Shaping a nanobody against a DUF551 domain

The surface this nanobody comes to cover is built mostly from beta strands, with a few loop residues and a little helix, and it mixes nonpolar side chains with polar and charged ones. It belongs to a DUF551 domain-containing protein from an Acidobacteriota bacterium.

Here is the target, possibly one domain of the full protein: MDWTSIEDGLPNDGEESVVVGMKSDGSIVQLIGYRENGNWVMEDEAAAAGGVRVLRWTPLSVTRRAG

Here is the starting nanobody: QVQLVESGGGLVQPGGSLRLSCAASGSISDISVVGWYRQAPGKQRELVAHIFGDGFTSYADSVKGRFTISRDNAKNTVYLQMNSLKPEDTAVYYCNERKLERTSSGNYESGTSASWGQGTQVTVSS

Structure prediction before any mutation:
Amino acid sequence: MDWTSIEDGLPNDGEESVVVGMKSDGSIVQLIGYRENGNWVMEDEAAAAGGVRVLRWTPLSVTRRAG
Amino acid sequence: QVQLVESGGGLVQPGGSLRLSCAASGSISDISVVGWYRQAPGKQRELVAHIFGDGFTSYADSVKGRFTISRDNAKNTVYLQMNSLKPEDTAVYYCNERKLERTSSGNYESGTSASWGQGTQVTVSS
Repeated sequence: MDWTSIEDGLPNDGEESVVVGMKSDGSIVQLIGYRENGNWVMEDEAAAAGGVRVLRWTPLSVTRRAG
Repeated sequence: QVQLVESGGGLVQPGGSLRLSCAASGSISDISVVGWYRQAPGKQRELVAHIFGDGFTSYADSVKGRFTISRDNAKNTVYLQMNSLKPEDTAVYYCNERKLERTSSGNYESGTSASWGQGTQVTVSS
């Protein structure tokens, strides 16, 4: 996959992405999410419970269709 | 499981540099991450930097622009180059590997088991 660091750019609002992030306990997660009003919103709320600090992302459309 | 040993700490003046080493006993996979963490006296351990098996890196805000995490695959070693050191960087530095595993929901999460070594002391004082 071609990842983009959040330091290098962010997806357009509403564009679903695969994200890699870190939870407060130090664990690393890979989830599906999108940007809305300056925030990340994760589709699986239980997996994102307690907050996720997003590190990198790739568009979900690229991941699923570009194969 | 990969075993990790930290080295390279020392005493340095403010503005100085150190390079820490995290020697691994085996290869790190694309779905794992090696992180440098630090713990100052009386504080909780905090993330400093990550490097993933595919080379992606990330940094805590407090060290961005001053620290660089890198990897030498031939030596199975992860480095933390620390420049422009400040007294608030004083801590014991630890490296640790976490592997991402697929969950029953189809997401990926790191394992909860992480072993911590003894660390390497970095002291920045005038």

Every structure here is computed, and every verdict on binding is a prediction from a modelled interface, not a measurement. Residues are numbered sequentially along each chain, without an antibody numbering scheme. Edits are always in the binder, and each mutant is compared with its parent, the best design so far.

We begin with F56Q/N107H, in the binding loops CDR2 and CDR3, and predicted binding is reduced. Neither mutant nor parent can be placed reliably on the target, so contacts cannot tell us why. We keep the starting design.

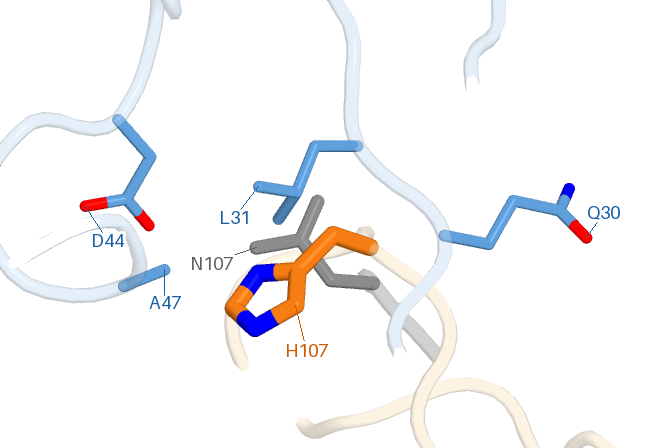
N107H is shown near target Q30, L31 and D44, with the old side chain gray, the new one orange and the target residues blue. These views use one predicted model apiece and draw its polar contacts as dashes; a bond that most other predictions lack is treated as absent in the text.

With V33I/S58D/G106N/E109Q, predicted binding is greatly improved, and a definite interface appears. In CDR1, I33 rests on target I28. In CDR2, D58 forms a salt bridge with target R53 and lies against L55. In CDR3, N106 meets target I32, while Q109 hydrogen-bonds to target S27 and touches V29. The four edits arrive together, so none takes sole credit, and all pass into the new parent.

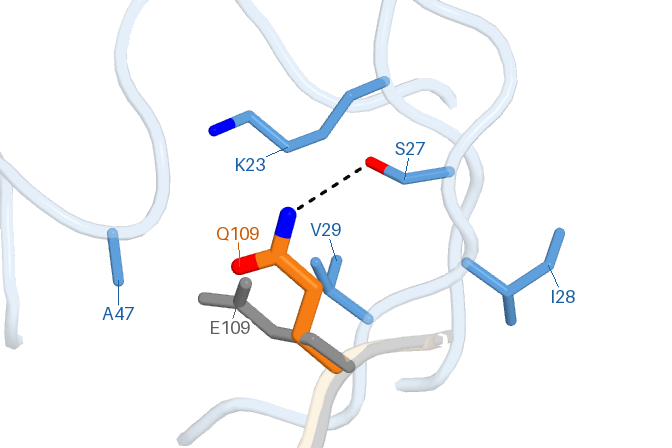
E109Q is shown with target K23, S27, I28 and V29.

N106V/N107F is strongly disfavored by the calculation. V106 still meets target I32 and gains a backbone hydrogen bond to Q30. F107 lies on target L31 and I32, but its ring cannot make the asparagine's hydrogen bond to D44, and binder Q109 loses its bond to target S27. The new contacts apparently fail to repay those losses.

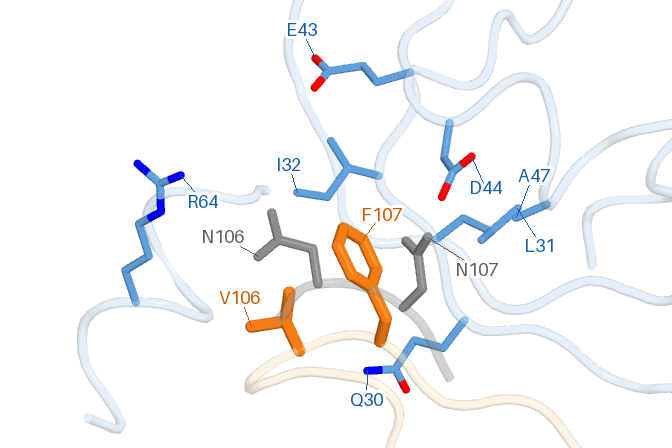
N106V/N107F is shown beside target Q30, L31, I32 and D44.

Now take F56W/R98N/N106M/Q109I, for which predicted binding is reduced. The larger ring at 56 keeps target S5 and R56 but trades L55 for W3, and M106 stays on target I32. Two hydrogen bonds from CDR3 disappear, from R98 to the backbone of target G26 and from Q109 to target S27. We cannot separate these effects, and the parent stands.

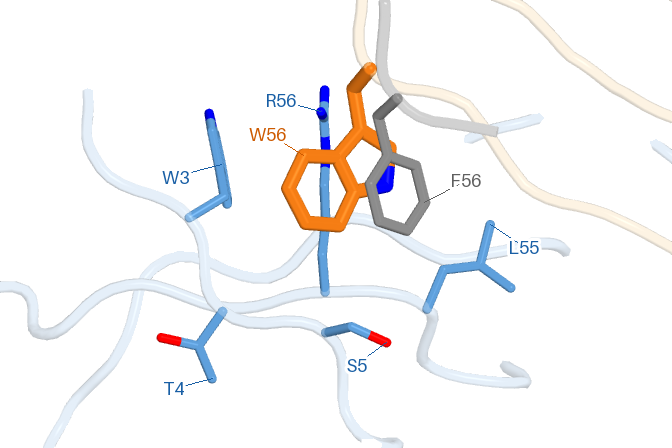
F56W is shown among target W3, S5, L55 and R56.

D54G/Y108F is predicted to be very damaging, and the mutant has no dependable placement. In the parent, D54 pairs with target R56, while Y108 lies against target Q30 and bonds to it backbone to backbone. Phenylalanine could in principle keep both of those Q30 contacts, so the lost salt bridge is a natural suspect, though an unproven one.

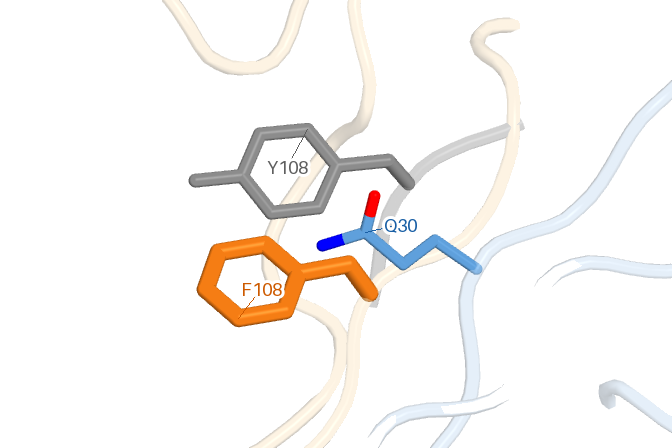
Y108F is shown next to target Q30.

For F52I/N106G, predicted binding is sharply reduced, again without a settled complex. The parent's F52, in CDR2, spreads its ring over target V20, L55 and R56, and N106 touches target I32. Isoleucine lacks that broad face and glycine has no side chain, so packing may suffer in both loops.

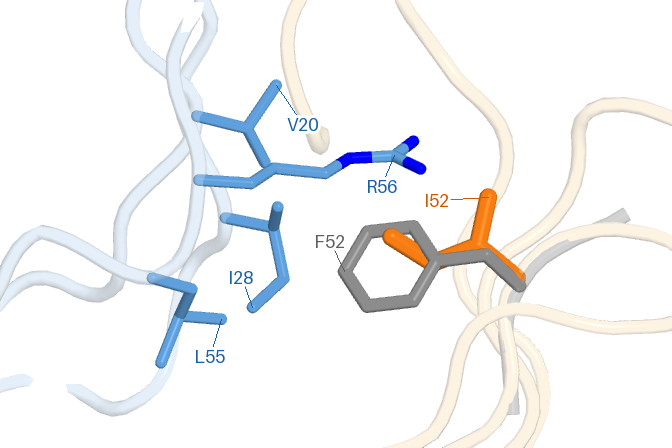
F52I, laid onto the parent's pose, is shown with target V20, I28, L55 and R56.

The calculation heavily disfavors N106M/N107M and finds no convincing way to dock it. Methionine could plausibly lie on target I32 and L31, as the asparagines do, but it cannot donate a hydrogen bond to target D44. That may be part of the cost.

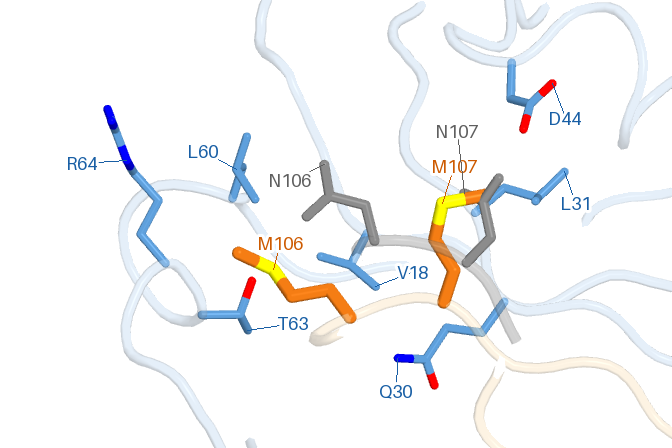
N106M/N107M is shown near target Q30, L31, D44 and R64.

Next is N106G/Q109W, where predicted binding is greatly reduced. The binder's position becomes uncertain, so we can reason only from the parent. Glycine removes the side chain that meets target I32, and tryptophan puts a bulky ring where a flexible amide bonded to target S27.

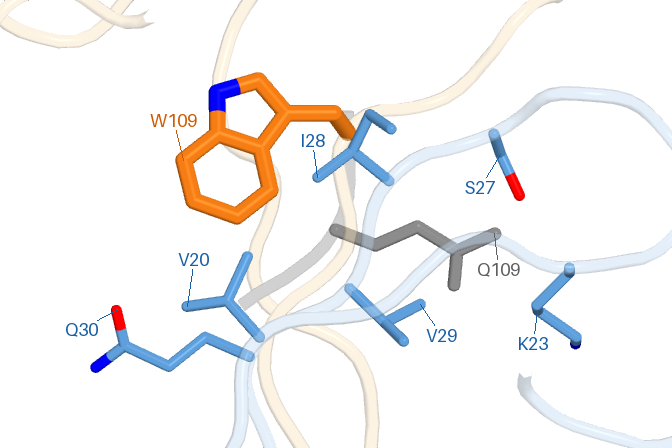
Q109W, superimposed on the parent's pose, is shown with target S27, I28 and V29.

R98T/N107G is predicted to be damaging. T98 makes no lasting contact where arginine reached the backbone of target G26. G107 only brushes target Q30 and L31, giving up the firmer packing and the bond to D44. Either loss could matter.

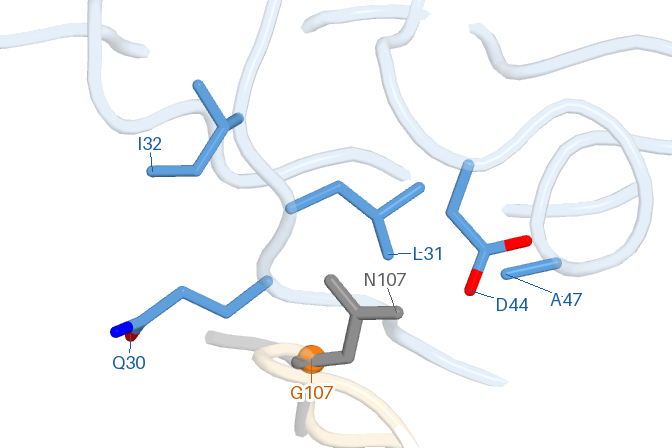
N107G is shown beside target Q30, L31 and D44.

In F52A/N107G/Q109G/S110V, predicted binding is severely reduced, and no clear binding mode remains. Three contacting side chains are cut back at once. The fourth edit alters S110, which in the parent nestles against target I28 and bonds to its backbone through both main chain and hydroxyl. Valine has no such hydroxyl.

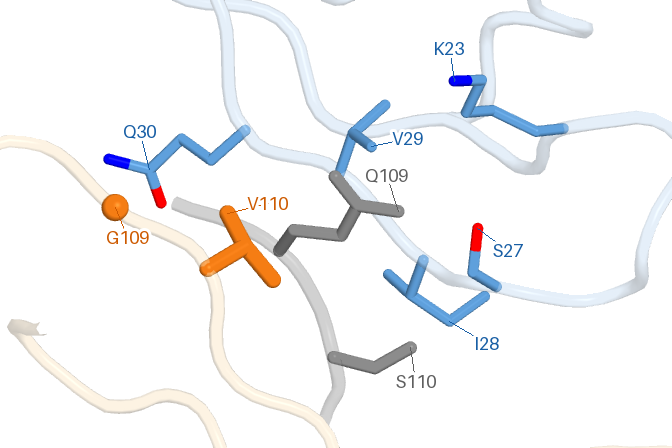
Q109G/S110V, laid onto the parent's pose, is shown along target S27, I28, V29 and Q30.

L100M/S105V, both in CDR3, is favored by the calculation. Leucine at 100 touched target I28, and the longer, unbranched methionine reaches V29 as well. Position 105 has no persistent contact before or after. The wider nonpolar contact is a plausible explanation, although an effect of valine on the loop cannot be excluded. This mutant becomes the parent.

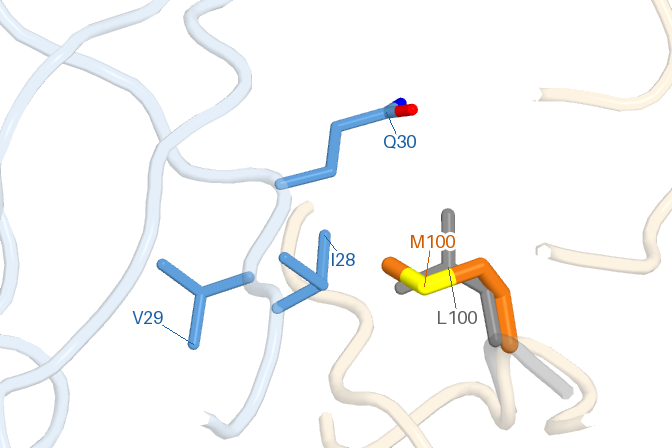
L100M is shown with target I28, V29 and Q30.

On that background, D54W/D58M/R98T/Q109D is predicted to be highly damaging, and the model cannot settle on a complex. Both aspartates that paired with target R56 and R53 are gone, and the glutamine bonded to target S27 becomes shorter and charged. R98 only grazes target G26 and S27 in this parent, so its replacement seems a less likely cause.

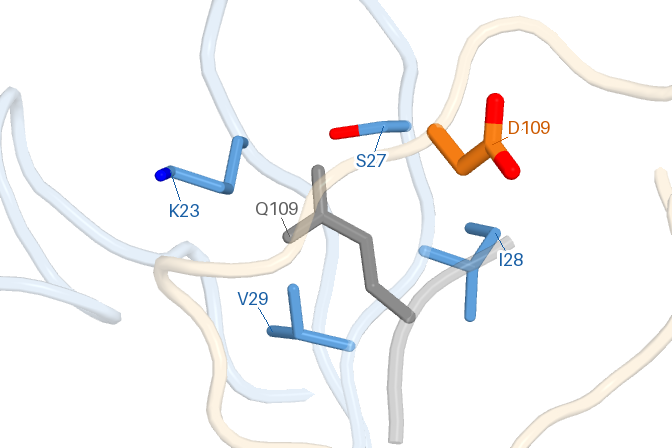
Q109D, placed on the parent's pose, is shown near target K23, S27 and V29.

With N107I/Y108V, predicted binding is much reduced. V108 preserves the backbone bond and the contact with target Q30. I107 touches target L31, D44 and A47, but the hydrogen bond to D44 is lost, as is the one from binder Q109 to target S27. We saw those same losses with N106V/N107F, which suggests that nonpolar contact is a poor substitute here.

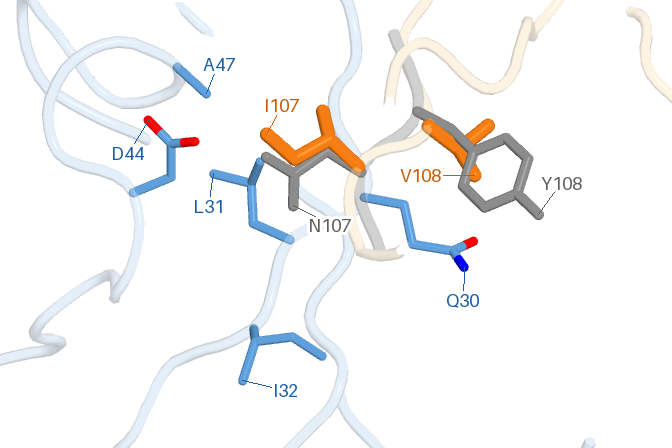
N107I/Y108V is shown with target Q30, L31, D44 and A47.

I33F/S110V is strongly disfavored by the calculation, leaving no trustworthy pose. Both parent residues touch target I28. A larger ring at 33 might crowd that spot, and valine at 110 removes a hydroxyl that bonds to the target backbone.

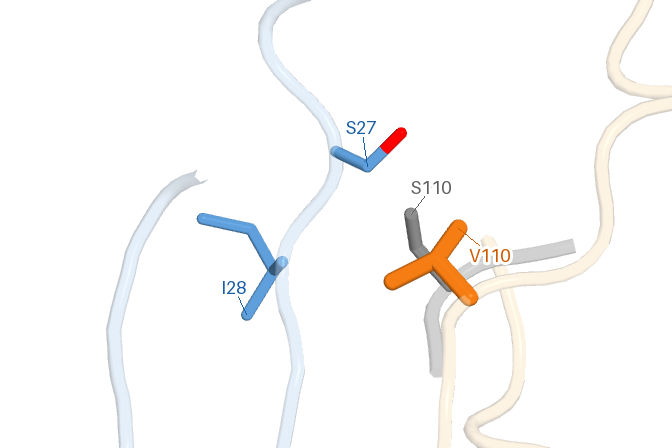
S110V is shown beside target S27 and I28.

I33V/N106G restores two starting residues, and predicted binding is greatly reduced. V33, one carbon smaller, scarcely reaches target I28, and G106 only skims target Q30 and I32. Since binder D58 and Q109 are still present, at least one of I33 and N106 appears to matter in its own right, probably through packing.

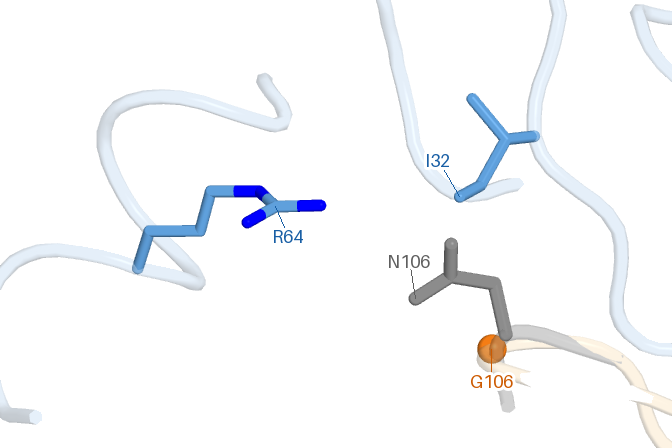
N106G is shown with target I32 and R64.

The calculation disfavors F56S/N106S. S56 gains a hydrogen bond to target R56 but gives up the ring that covered L55 and R56, while S106 still meets target I32. Lost aromatic packing is a reasonable reading, though the two edits are not separated.

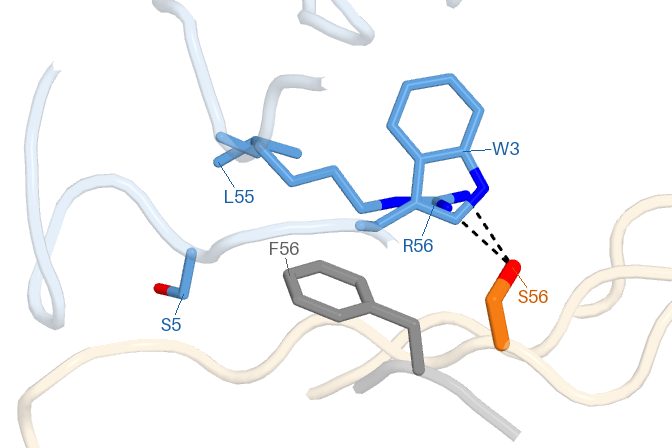
F56S is shown among target W3, S5, L55 and R56.

R98V/G111D, both in CDR3, is predicted to be advantageous. Position 98 exchanges a faint touch on target G26 and S27 for an equally faint one on I28, and position 111 has no steady partner in either form. The contacts do not explain the gain. Both edits are kept.

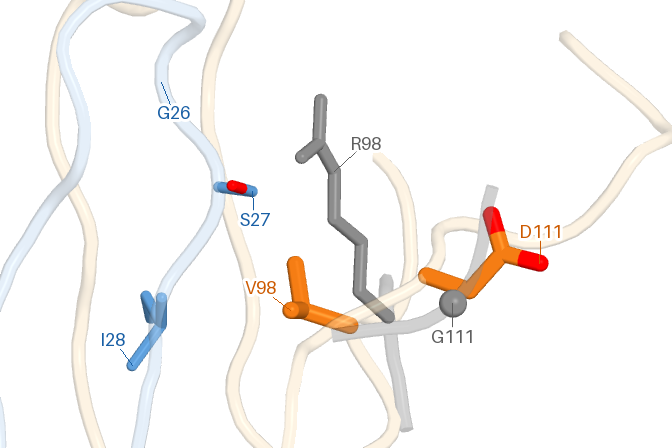
R98V/G111D is shown near target G26, S27 and I28.

That mutant is the best design overall. It carries V33I/S58D/R98V/L100M/S105V/G106N/E109Q/G111D, its interface is modelled with confidence, and its predicted binding is greatly improved over the start.

Here is its sequence: QVQLVESGGGLVQPGGSLRLSCAASGSISDISIVGWYRQAPGKQRELVAHIFGDGFTDYADSVKGRFTISRDNAKNTVYLQMNSLKPEDTAVYYCNEVKMERTSVNNYQSDTSASWGQGTQVTVSS

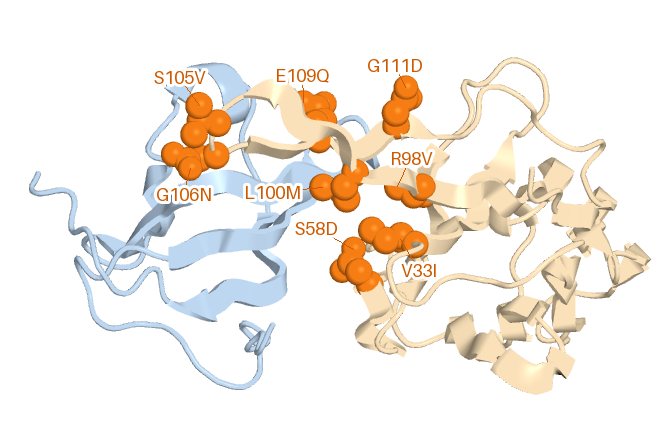
The whole final complex is shown with the target pale blue, the binder pale orange and the side chains that differ from the start as orange spheres.

So what does this target want from a binder? The predictions favor nonpolar cover for its strands. Binder I33, H50, F52 and M100 gather around target I28, with F52 also on target V20, M100 on target V29 and framework L47 on target M22. In CDR2, they favor aspartates at 54 and 58 facing target R56 and R53, and between them a phenylalanine at 56 lying on target L55 and R56.

Along CDR3, the predictions favor backbone pairing, from binder Y108 to target Q30 and from binder S110 to target I28, supported by modest polar side chains. These are the hydroxyl of S110, asparagine at 106 against target I32, asparagine at 107 bonded to target D44, and glutamine at 109 bonded to target S27.

Every mutant carries several edits, so lessons about single positions remain inferences. With that caution, the calculations advise against removing the CDR2 aspartates, resizing the side chains at 33, 52 and 56, and replacing the polar contacts of CDR3 with glycine or hydrophobic bulk.